Ranking nanobody variants against the copper chaperone PCu(A)C

Target, PCu(A)C from Hyphomicrobiales: MRLSFSLFAFVTALATAGAMPALAHQETVGHLKIGHPWVRMVDAGAPSTYACVIEIKNEGDEPETLLGATLDGAGDGVIYQITEKDGKFSSKVVEHGLLIKPHGSIELSPSTYQIRFNKITKALTEDSMVDGTLIFEKLHSVPIHFMVEPDDTAPKEDAAPEGASMHNDKHAM

Starting nanobody: QLQLVESGGGLVQAGGSMRLSCAASRNIYYSEVGWHRQAPGKQRELVAKIEGESTDYADSVKGRFTISRDNTKNTVYLQMNSLKVEDTAVYYCAARPLPRRRIYWGQGTQVTVSS

Structure prediction before any mutation:
């Protein structure tokens, strides 16, 4: 009689079916959809930078208010309203935050609202991610991964691949 | 740098179907993405584009081609049905990822429709 049962350890690989879909385009927090938070790239020692958000959508029945942000390596951010007059930009602090109406949305773009930071301790390089938060009146601090975006001016299109048309008459696709 | 890689091209008989893929190196949800094509001796033309939930098509491909996006894979597709010989071209993916103003191009994939 053989004395050995082979002890097969059944490794129950619980395939977790609970993996979040890759929400690379939006983060859902409570009733908010937060679309593409980003920060302007800067060299080490820059005096300031700013963050923006392509879209914050409130899908809930209660209002929410964006109060500010934090950014690792830069501290607290303050929301500024940007206004253009006679070809000049001016800015002022948004003292009471930005209201996001029930079933409404807001956009923070460089020409409308900037969340400004002025204690930059490290370079922020293109296509990297920087951790921080968005701060809301009701949700409080929401963890955010900010994409570092280049400080683009009106650049030319990339050269088309070999054999492609050189026609360059559209900015939008 | 945003990189775009097209795949799925090849040889197909007229009346057949083919699916092109454009894989992006980063999130492209807030990107305007388009498929362009260039036949030999012709100018490059926009075939289809997608921005958010909105799509638009060249008249020559309406009802035959469908653009779609899978944001979990950072990939845009062009489903081409009822293919014609005149659909023979190099197909290029192009994207403008907001907030950037620059347009990025893939290297292209050849589609050849034989009679």
């Amino acid at each position: 009689m053989r004395l050995s049962f082979s002890l097969f350890a059944f490794v129950t690989a619980l395939a977790t079916a609970g993996a979040m879909p890759a929400l690379a385009h939006q983060e859902t927090v409570g009733h908010l959809k937060i679309g593409h938070p980003w920060v302007r790239m800067v060299d080490a020692g820059a005096p300031s930078t700013y963050a923006c958000v392509i879209e914050i959508k409130n899908e809930g029945d209660e209002p929410e208010t964006l109060l500010g942000a934090t950014l690792d390596g830069a501290g607290d951010g303050v929301i500024y309203q940007i206004t253009e007059k006679d070809g000049k930009f001016s800015s002022k602090v948004v003292e009471h935050g930005l209201l996001i109406k029930p079933h409404g949305s807001i956009e923070l773009s460089p020409s409308t609202y900037q969340i400004r930071f002025n204690k930059i301790t490290k370079a922020l390089t293109e296509d990297s991610m920087v951790d921080g938060t968005l701060i809301f009146e009701k949700l409080h601090s929401v963890p955010i991964h900010f994409m570092v975006e280049p400080d683009d001016t009106a650049p030319k299109e990339d050269a088309a691949p070999e054999g492609a048309s050189m026609h360059n008459d559209k900015h939008a696709m | 740098q945003l990189q775009l890689v097209e795949s799925g091209g090849g040889l197909v008989q007229a009346g057949g179907s083919m699916r092109l893929s454009c894989a992006a190196s980063r999130n492209i949800y807030y990107s305007e993405v388009g498929w362009h094509r260039q036949a030999p001796g012709k100018q490059r033309e926009l075939v289809a584009k997608i921005e958010g939930e909105s799509t638009d098509y060249a008249d020559s491909v309406k009802g035959r081609f469908t653009i779609s996006r899978d944001n979990t894979k950072n990939t845009v597709y062009l489903q081409m049905n009822s293919l014609k010989v005149e659909d023979t071209a190099v197909y290029y993916c192009a994207a403008r990822p907001l907030p950037r103003r620059r347009i990025y191009w893939g290297q292209g994939t050849q589609v050849t429709v034989s009679s």

The site spans target strand residues G35, W38, I54 and E55, an acidic group of E126, D127 and E149, and a long tail ending at M173. Numbering is sequential along each chain and follows no antibody scheme. All structures and binding changes here are computed rather than measured. Each variant is compared with the parent sequence, the best design up to that point.

Assume I103K is introduced. Is binding predicted to drop?

Result: Yes, it is predicted to drop sharply. Binder I103, in CDR3, rests against target M173, and the lysine variant has no reliable placement. A charge probably suits this nonpolar contact poorly.

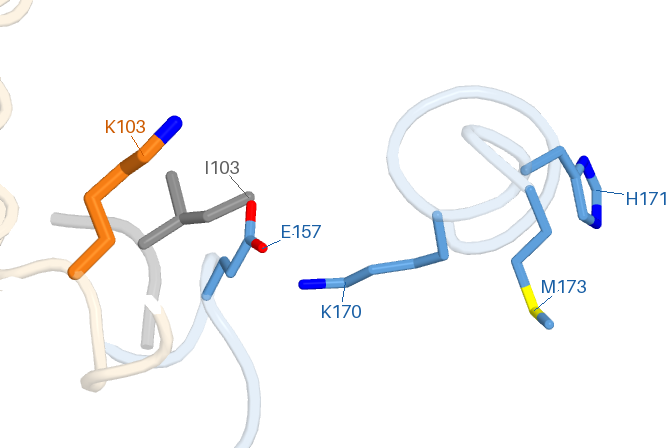
I103K with target E157, K170, H171 and M173, showing the old side chain in gray, the new one in orange and target residues in blue. Dashes in these pictures mark polar contacts in a single prediction; the description keeps to bonds found in a majority of the models.

What is the predicted verdict on E32D+R100N: tighter, looser or the same?

Result: Much looser in the prediction, with no dependable bound structure. In the parent sequence, CDR1's E32 touches target M173, while CDR3's R100 forms salt bridges with target E126, D127 and E149. Neutral asparagine cannot replace that charge pairing, though either mutation could be responsible.

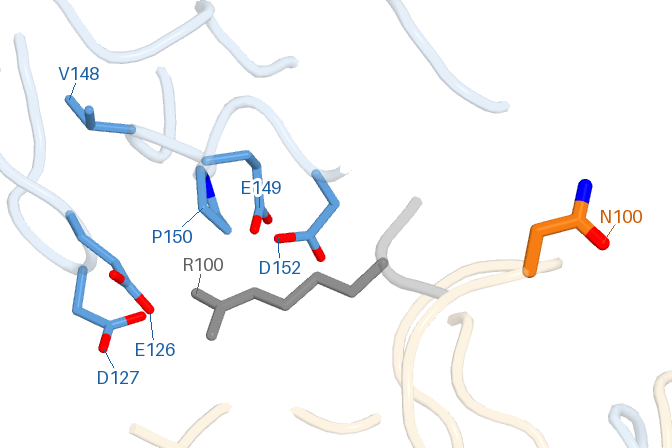
R100N overlaid on the parent pose, with target E126, D127 and E149.

Hypothetically, would Y29R+R102Q make binding worse or better?

Result: Far worse, as modelled. Binder Y29, in CDR1, lies against target H25, and CDR3's R102 grazes target D152, P155 and D158. The variant cannot be placed with confidence. Losing an aromatic contact, or a positive charge near the aspartates, may be the cause.

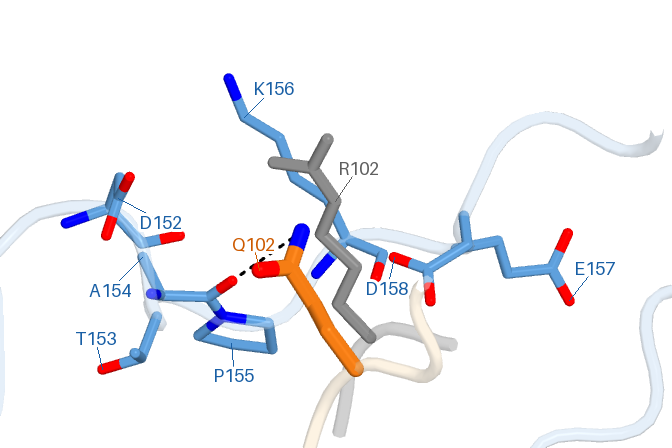
R102Q with target D152, P155 and D158.

Weaker or stronger in the prediction: the binder with R101S?

Result: Much weaker, as predicted binding goes. Binder R101, in CDR3, only brushes target D152, A154 and P155, yet the serine variant lacks a convincing pose. Such faint contacts do not explain the loss, although longer-range attraction to the acidic tail might.

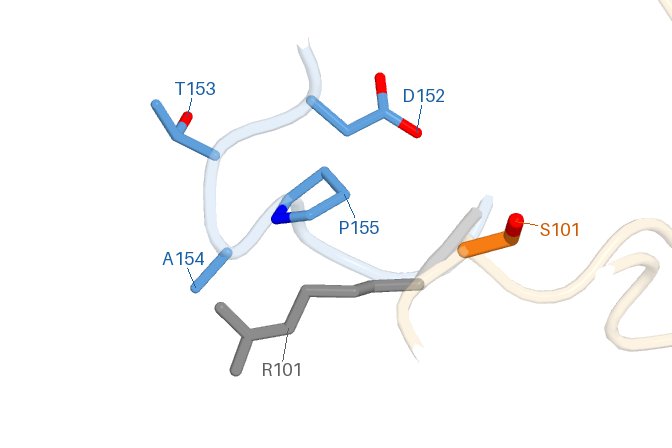
R101S overlaid on the parent pose, with target D152, A154 and P155.

Does predicted binding rise after N27L+Y30R?

Result: No, it is predicted to fall steeply, and the bound arrangement becomes uncertain. In CDR1, N27 touches target H25, while Y30 lies across target G35, H36 and I54 and hydrogen-bonds to E55. Arginine could in principle pair with that glutamate, but may not reproduce the ring's packing. The effect of N27L cannot be separated out.

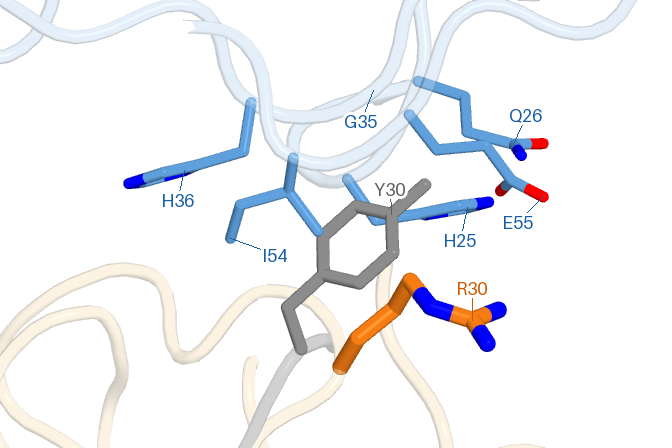
Y30R overlaid on the parent pose, with target G35, H36, I54 and E55.

Is R100T+Y104S predicted to be affinity-enhancing, affinity-reducing or neutral?

Result: Strongly affinity-reducing in the model, with no trustworthy pose. Threonine lacks the reach and charge that binder R100 offers target E126, D127 and E149. Binder Y104, also in CDR3, only skims target E126, so the lost arginine is the likelier cause, though it is not isolated.

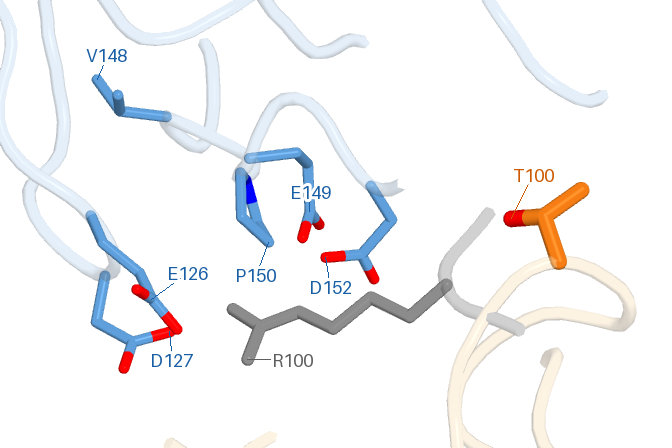
R100T overlaid on the parent pose, with target E126, D127, E149 and P150.

Assume Y30L is introduced. Is binding predicted to drop?

Result: Yes, the predicted drop is large, and no reliable complex emerges. Leucine is hydrophobic but has neither a flat ring to lay over target G35, H36 and I54 nor a hydroxyl to offer E55. This single mutation suggests that hydrophobicity alone is not enough at binder position 30.

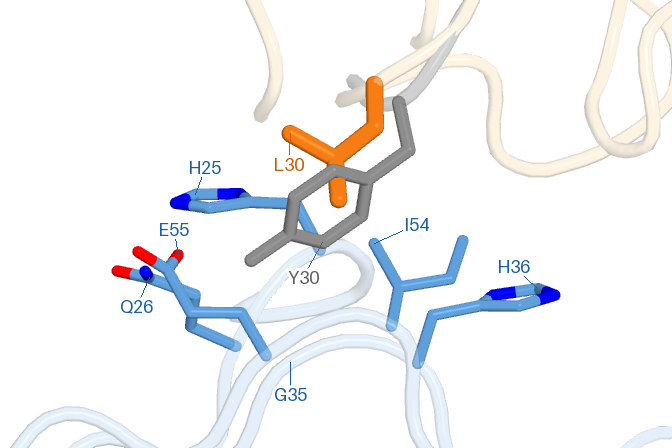
Y30L overlaid on the parent pose, with target G35, H36, I54 and E55.

What is the predicted verdict on E32D+I103L: tighter, looser or the same?

Result: Predicted binding is far looser. Binder E32 and I103 both meet target M173, and the variant's placement is unresolved. Both mutations are conservative, but a shorter acid or a differently branched side chain could spoil the fit around the methionine.

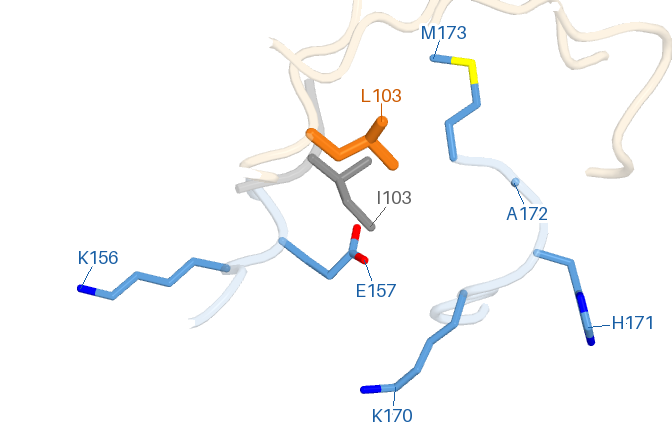
I103L with target E157, H171, A172 and M173.

Hypothetically, would E32I make binding worse or better?

Result: Better, as modelled. Binder I32 keeps the contact with target M173 and adds H171, which binder E51 now also touches and hydrogen-bonds. Binder R26 loses its salt bridge to target E149, and binder Q43 lets go of target H167. A nonpolar side chain is plausibly a better neighbor for methionine than an acid is. E32I joins the parent sequence.

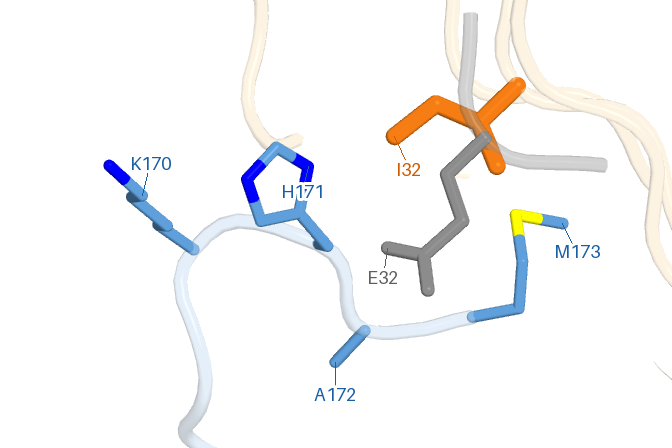
E32I with target K170, H171, A172 and M173.

Weaker or stronger in the prediction: the binder with E51Q?

Result: Neither, as predicted binding is about level. In CDR2, Q51 gives up the glutamate's hydrogen bond and packing with target H171. The binder shifts, losing contacts such as its K49 with target M173, while its Q38 gains hydrogen bonds to the backbone of target G163 and A164 and its A94 meets M173. These changes may offset one another. The parent sequence keeps E51.

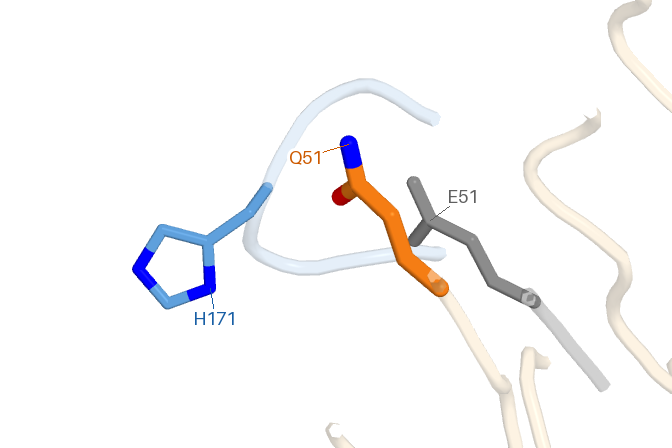
E51Q with target H171.

Does predicted binding rise after I28V+L98K?

Result: Yes, it is predicted to rise. In CDR3, L98 only grazes target H36, I54 and E149, whereas K98 settles against I54, perhaps through its long carbon chain. CDR1 position 28 has no stable target contact before or after. Binder Y30 gains packing with target E55, and binder R101 with target P155, while binder I32 and E51 release target H171. Neither mutation can be credited alone, and both are carried forward.

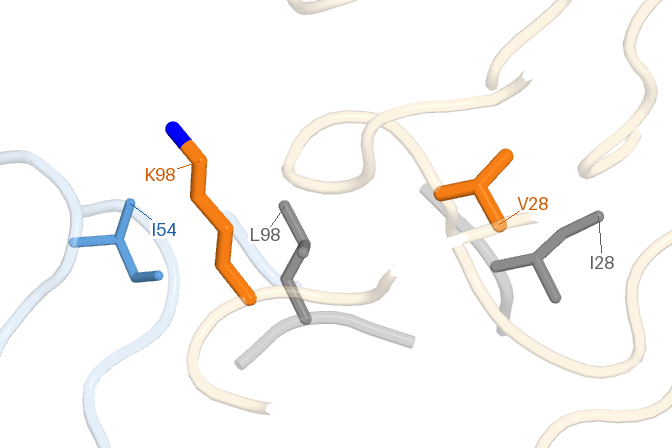
I28V+L98K with target I54.

Is R100F+I103R predicted to be affinity-enhancing, affinity-reducing or neutral?

Result: Severely affinity-reducing in the model, leaving no credible pose. Phenylalanine cannot make binder R100's salt bridges to target E126, D127 and E149, and arginine brings a charge where binder I103 meets target M173. Either could hurt, and moving the positive charge along CDR3 does not appear to compensate.

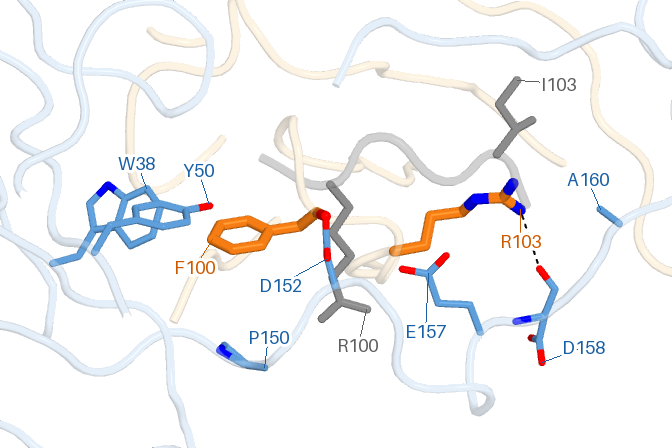
R100F+I103R with target W38, P150, D152, E157 and D158.

Assume Y30H+R102N is introduced. Is binding predicted to drop?

Result: Yes, it is predicted to drop heavily, and the variant has no firm placement. In the parent sequence, Y30 hydrogen-bonds to target Q26 and E55 on top of its packing, and R102 leans on target D158. The smaller histidine ring may not reach the same partners, and asparagine removes a positive charge beside an acid.

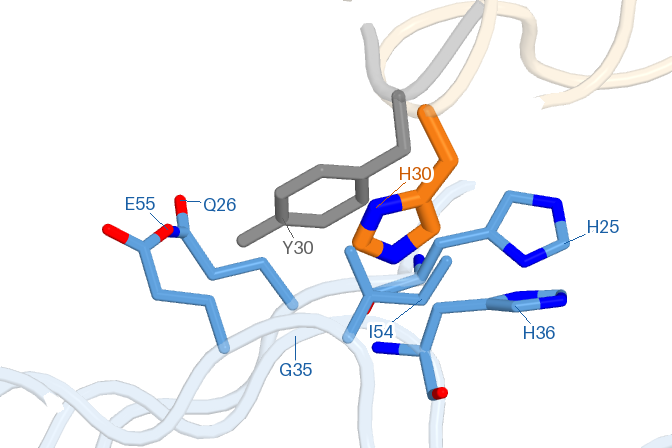
Y30H overlaid on the parent pose, with target Q26, H36, I54 and E55.

What is the predicted verdict on G52R+K98L: tighter, looser or the same?

Result: Tighter, by prediction. CDR2's G52 has no lasting target contact, but R52 lies against target E55 and forms a salt bridge with it. Binder position 98 returns to leucine and its faint contacts. Binder Y30 adds packing with target Q26, and binder I103 meets target E157 and makes a backbone-to-backbone hydrogen bond with D158. The new salt bridge is a plausible source of the gain, though G52R is not tested alone. Both mutations enter the parent sequence.

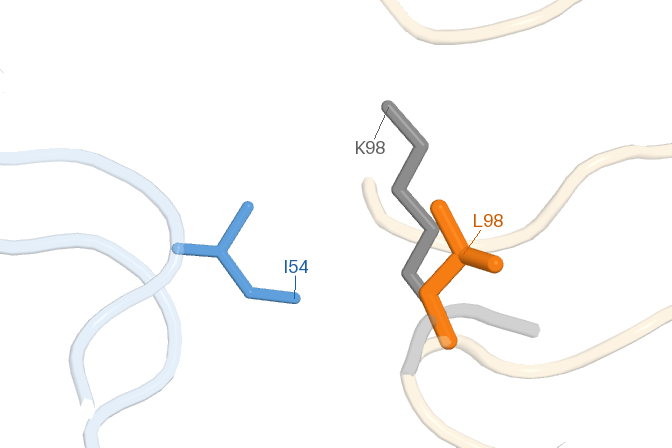
K98L with target I54.

Hypothetically, would R26M+R52Y make binding worse or better?

Result: Much worse, as modelled. CDR1's R26 pairs with target D127 and CDR2's R52 with target E55, whereas their replacements merely brush target M147 and I54, respectively. Binder Y30, Q38 and R44 also lose packing with target E55, A164 and M166, in that order. The missing salt bridges probably matter, but their shares are unclear.

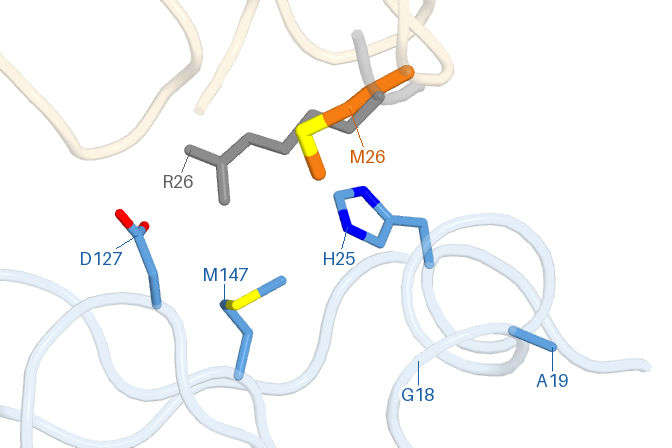
R26M with target H25, D127 and M147.

Weaker or stronger in the prediction: the binder with R26S?

Result: Predicted binding is far weaker. Serine forfeits the salt bridge to target D127 and finds no steady partner. The binder shifts, and its Y30, Q38 and R44 lose packing with target Q26, A164 and M166, respectively. Together with the methionine variant, this suggests that R26's charge helps hold the wider interface in place.

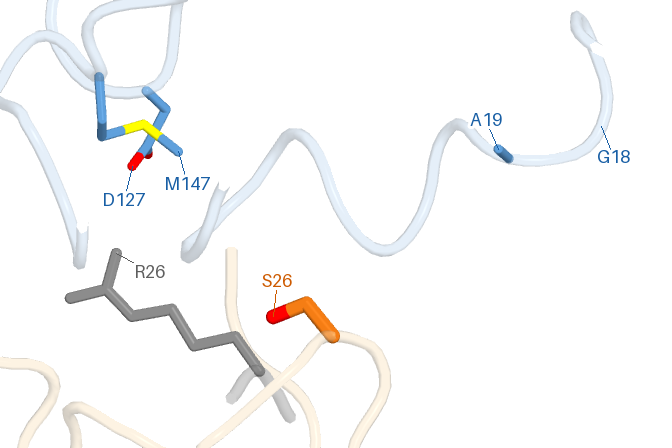
R26S with target D127 and M147.

The best design overall is the G52R+K98L variant. It differs from the start by I28V+E32I+G52R, ranks far above it in predicted binding and has a confidently modelled interface.

Final nanobody: QLQLVESGGGLVQAGGSMRLSCAASRNVYYSIVGWHRQAPGKQRELVAKIERESTDYADSVKGRFTISRDNTKNTVYLQMNSLKVEDTAVYYCAARPLPRRRIYWGQGTQVTVSS

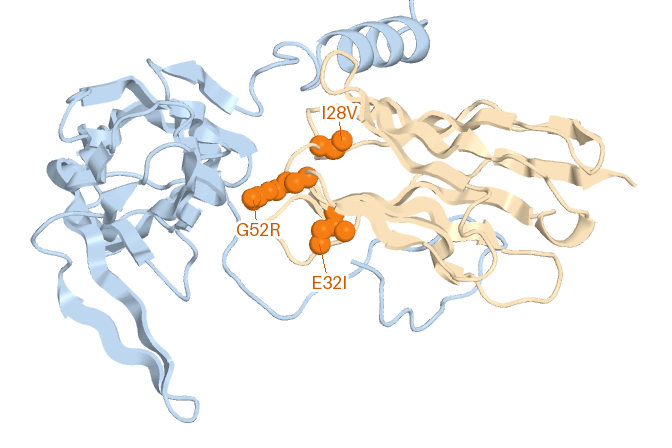
The whole final complex, with the target in pale blue, the binder in pale orange and side chains that differ from the start as orange spheres.

What does this target want from a binder? The predictions favor long, positive side chains facing its acids: binder R100 at target E126, D127 and E149, binder R26 at target D127, and binder R52 at target E55. Binder R101 and R102 end up paired with target D152 and D158, so even faint starting contacts deserve care.

They also favor tyrosine at binder position 30, for ring packing and hydrogen bonding, and isoleucine at 32, beside target M173, and at 103, along the target's tail. Binder framework residues, including Y92 and W105 at target P161, help hold that tail but are untested. The predictions argue against making the interface arginines neutral, replacing Y30 or putting a positive charge at 103, and they show that even conservative swaps around target M173 can be costly in combination.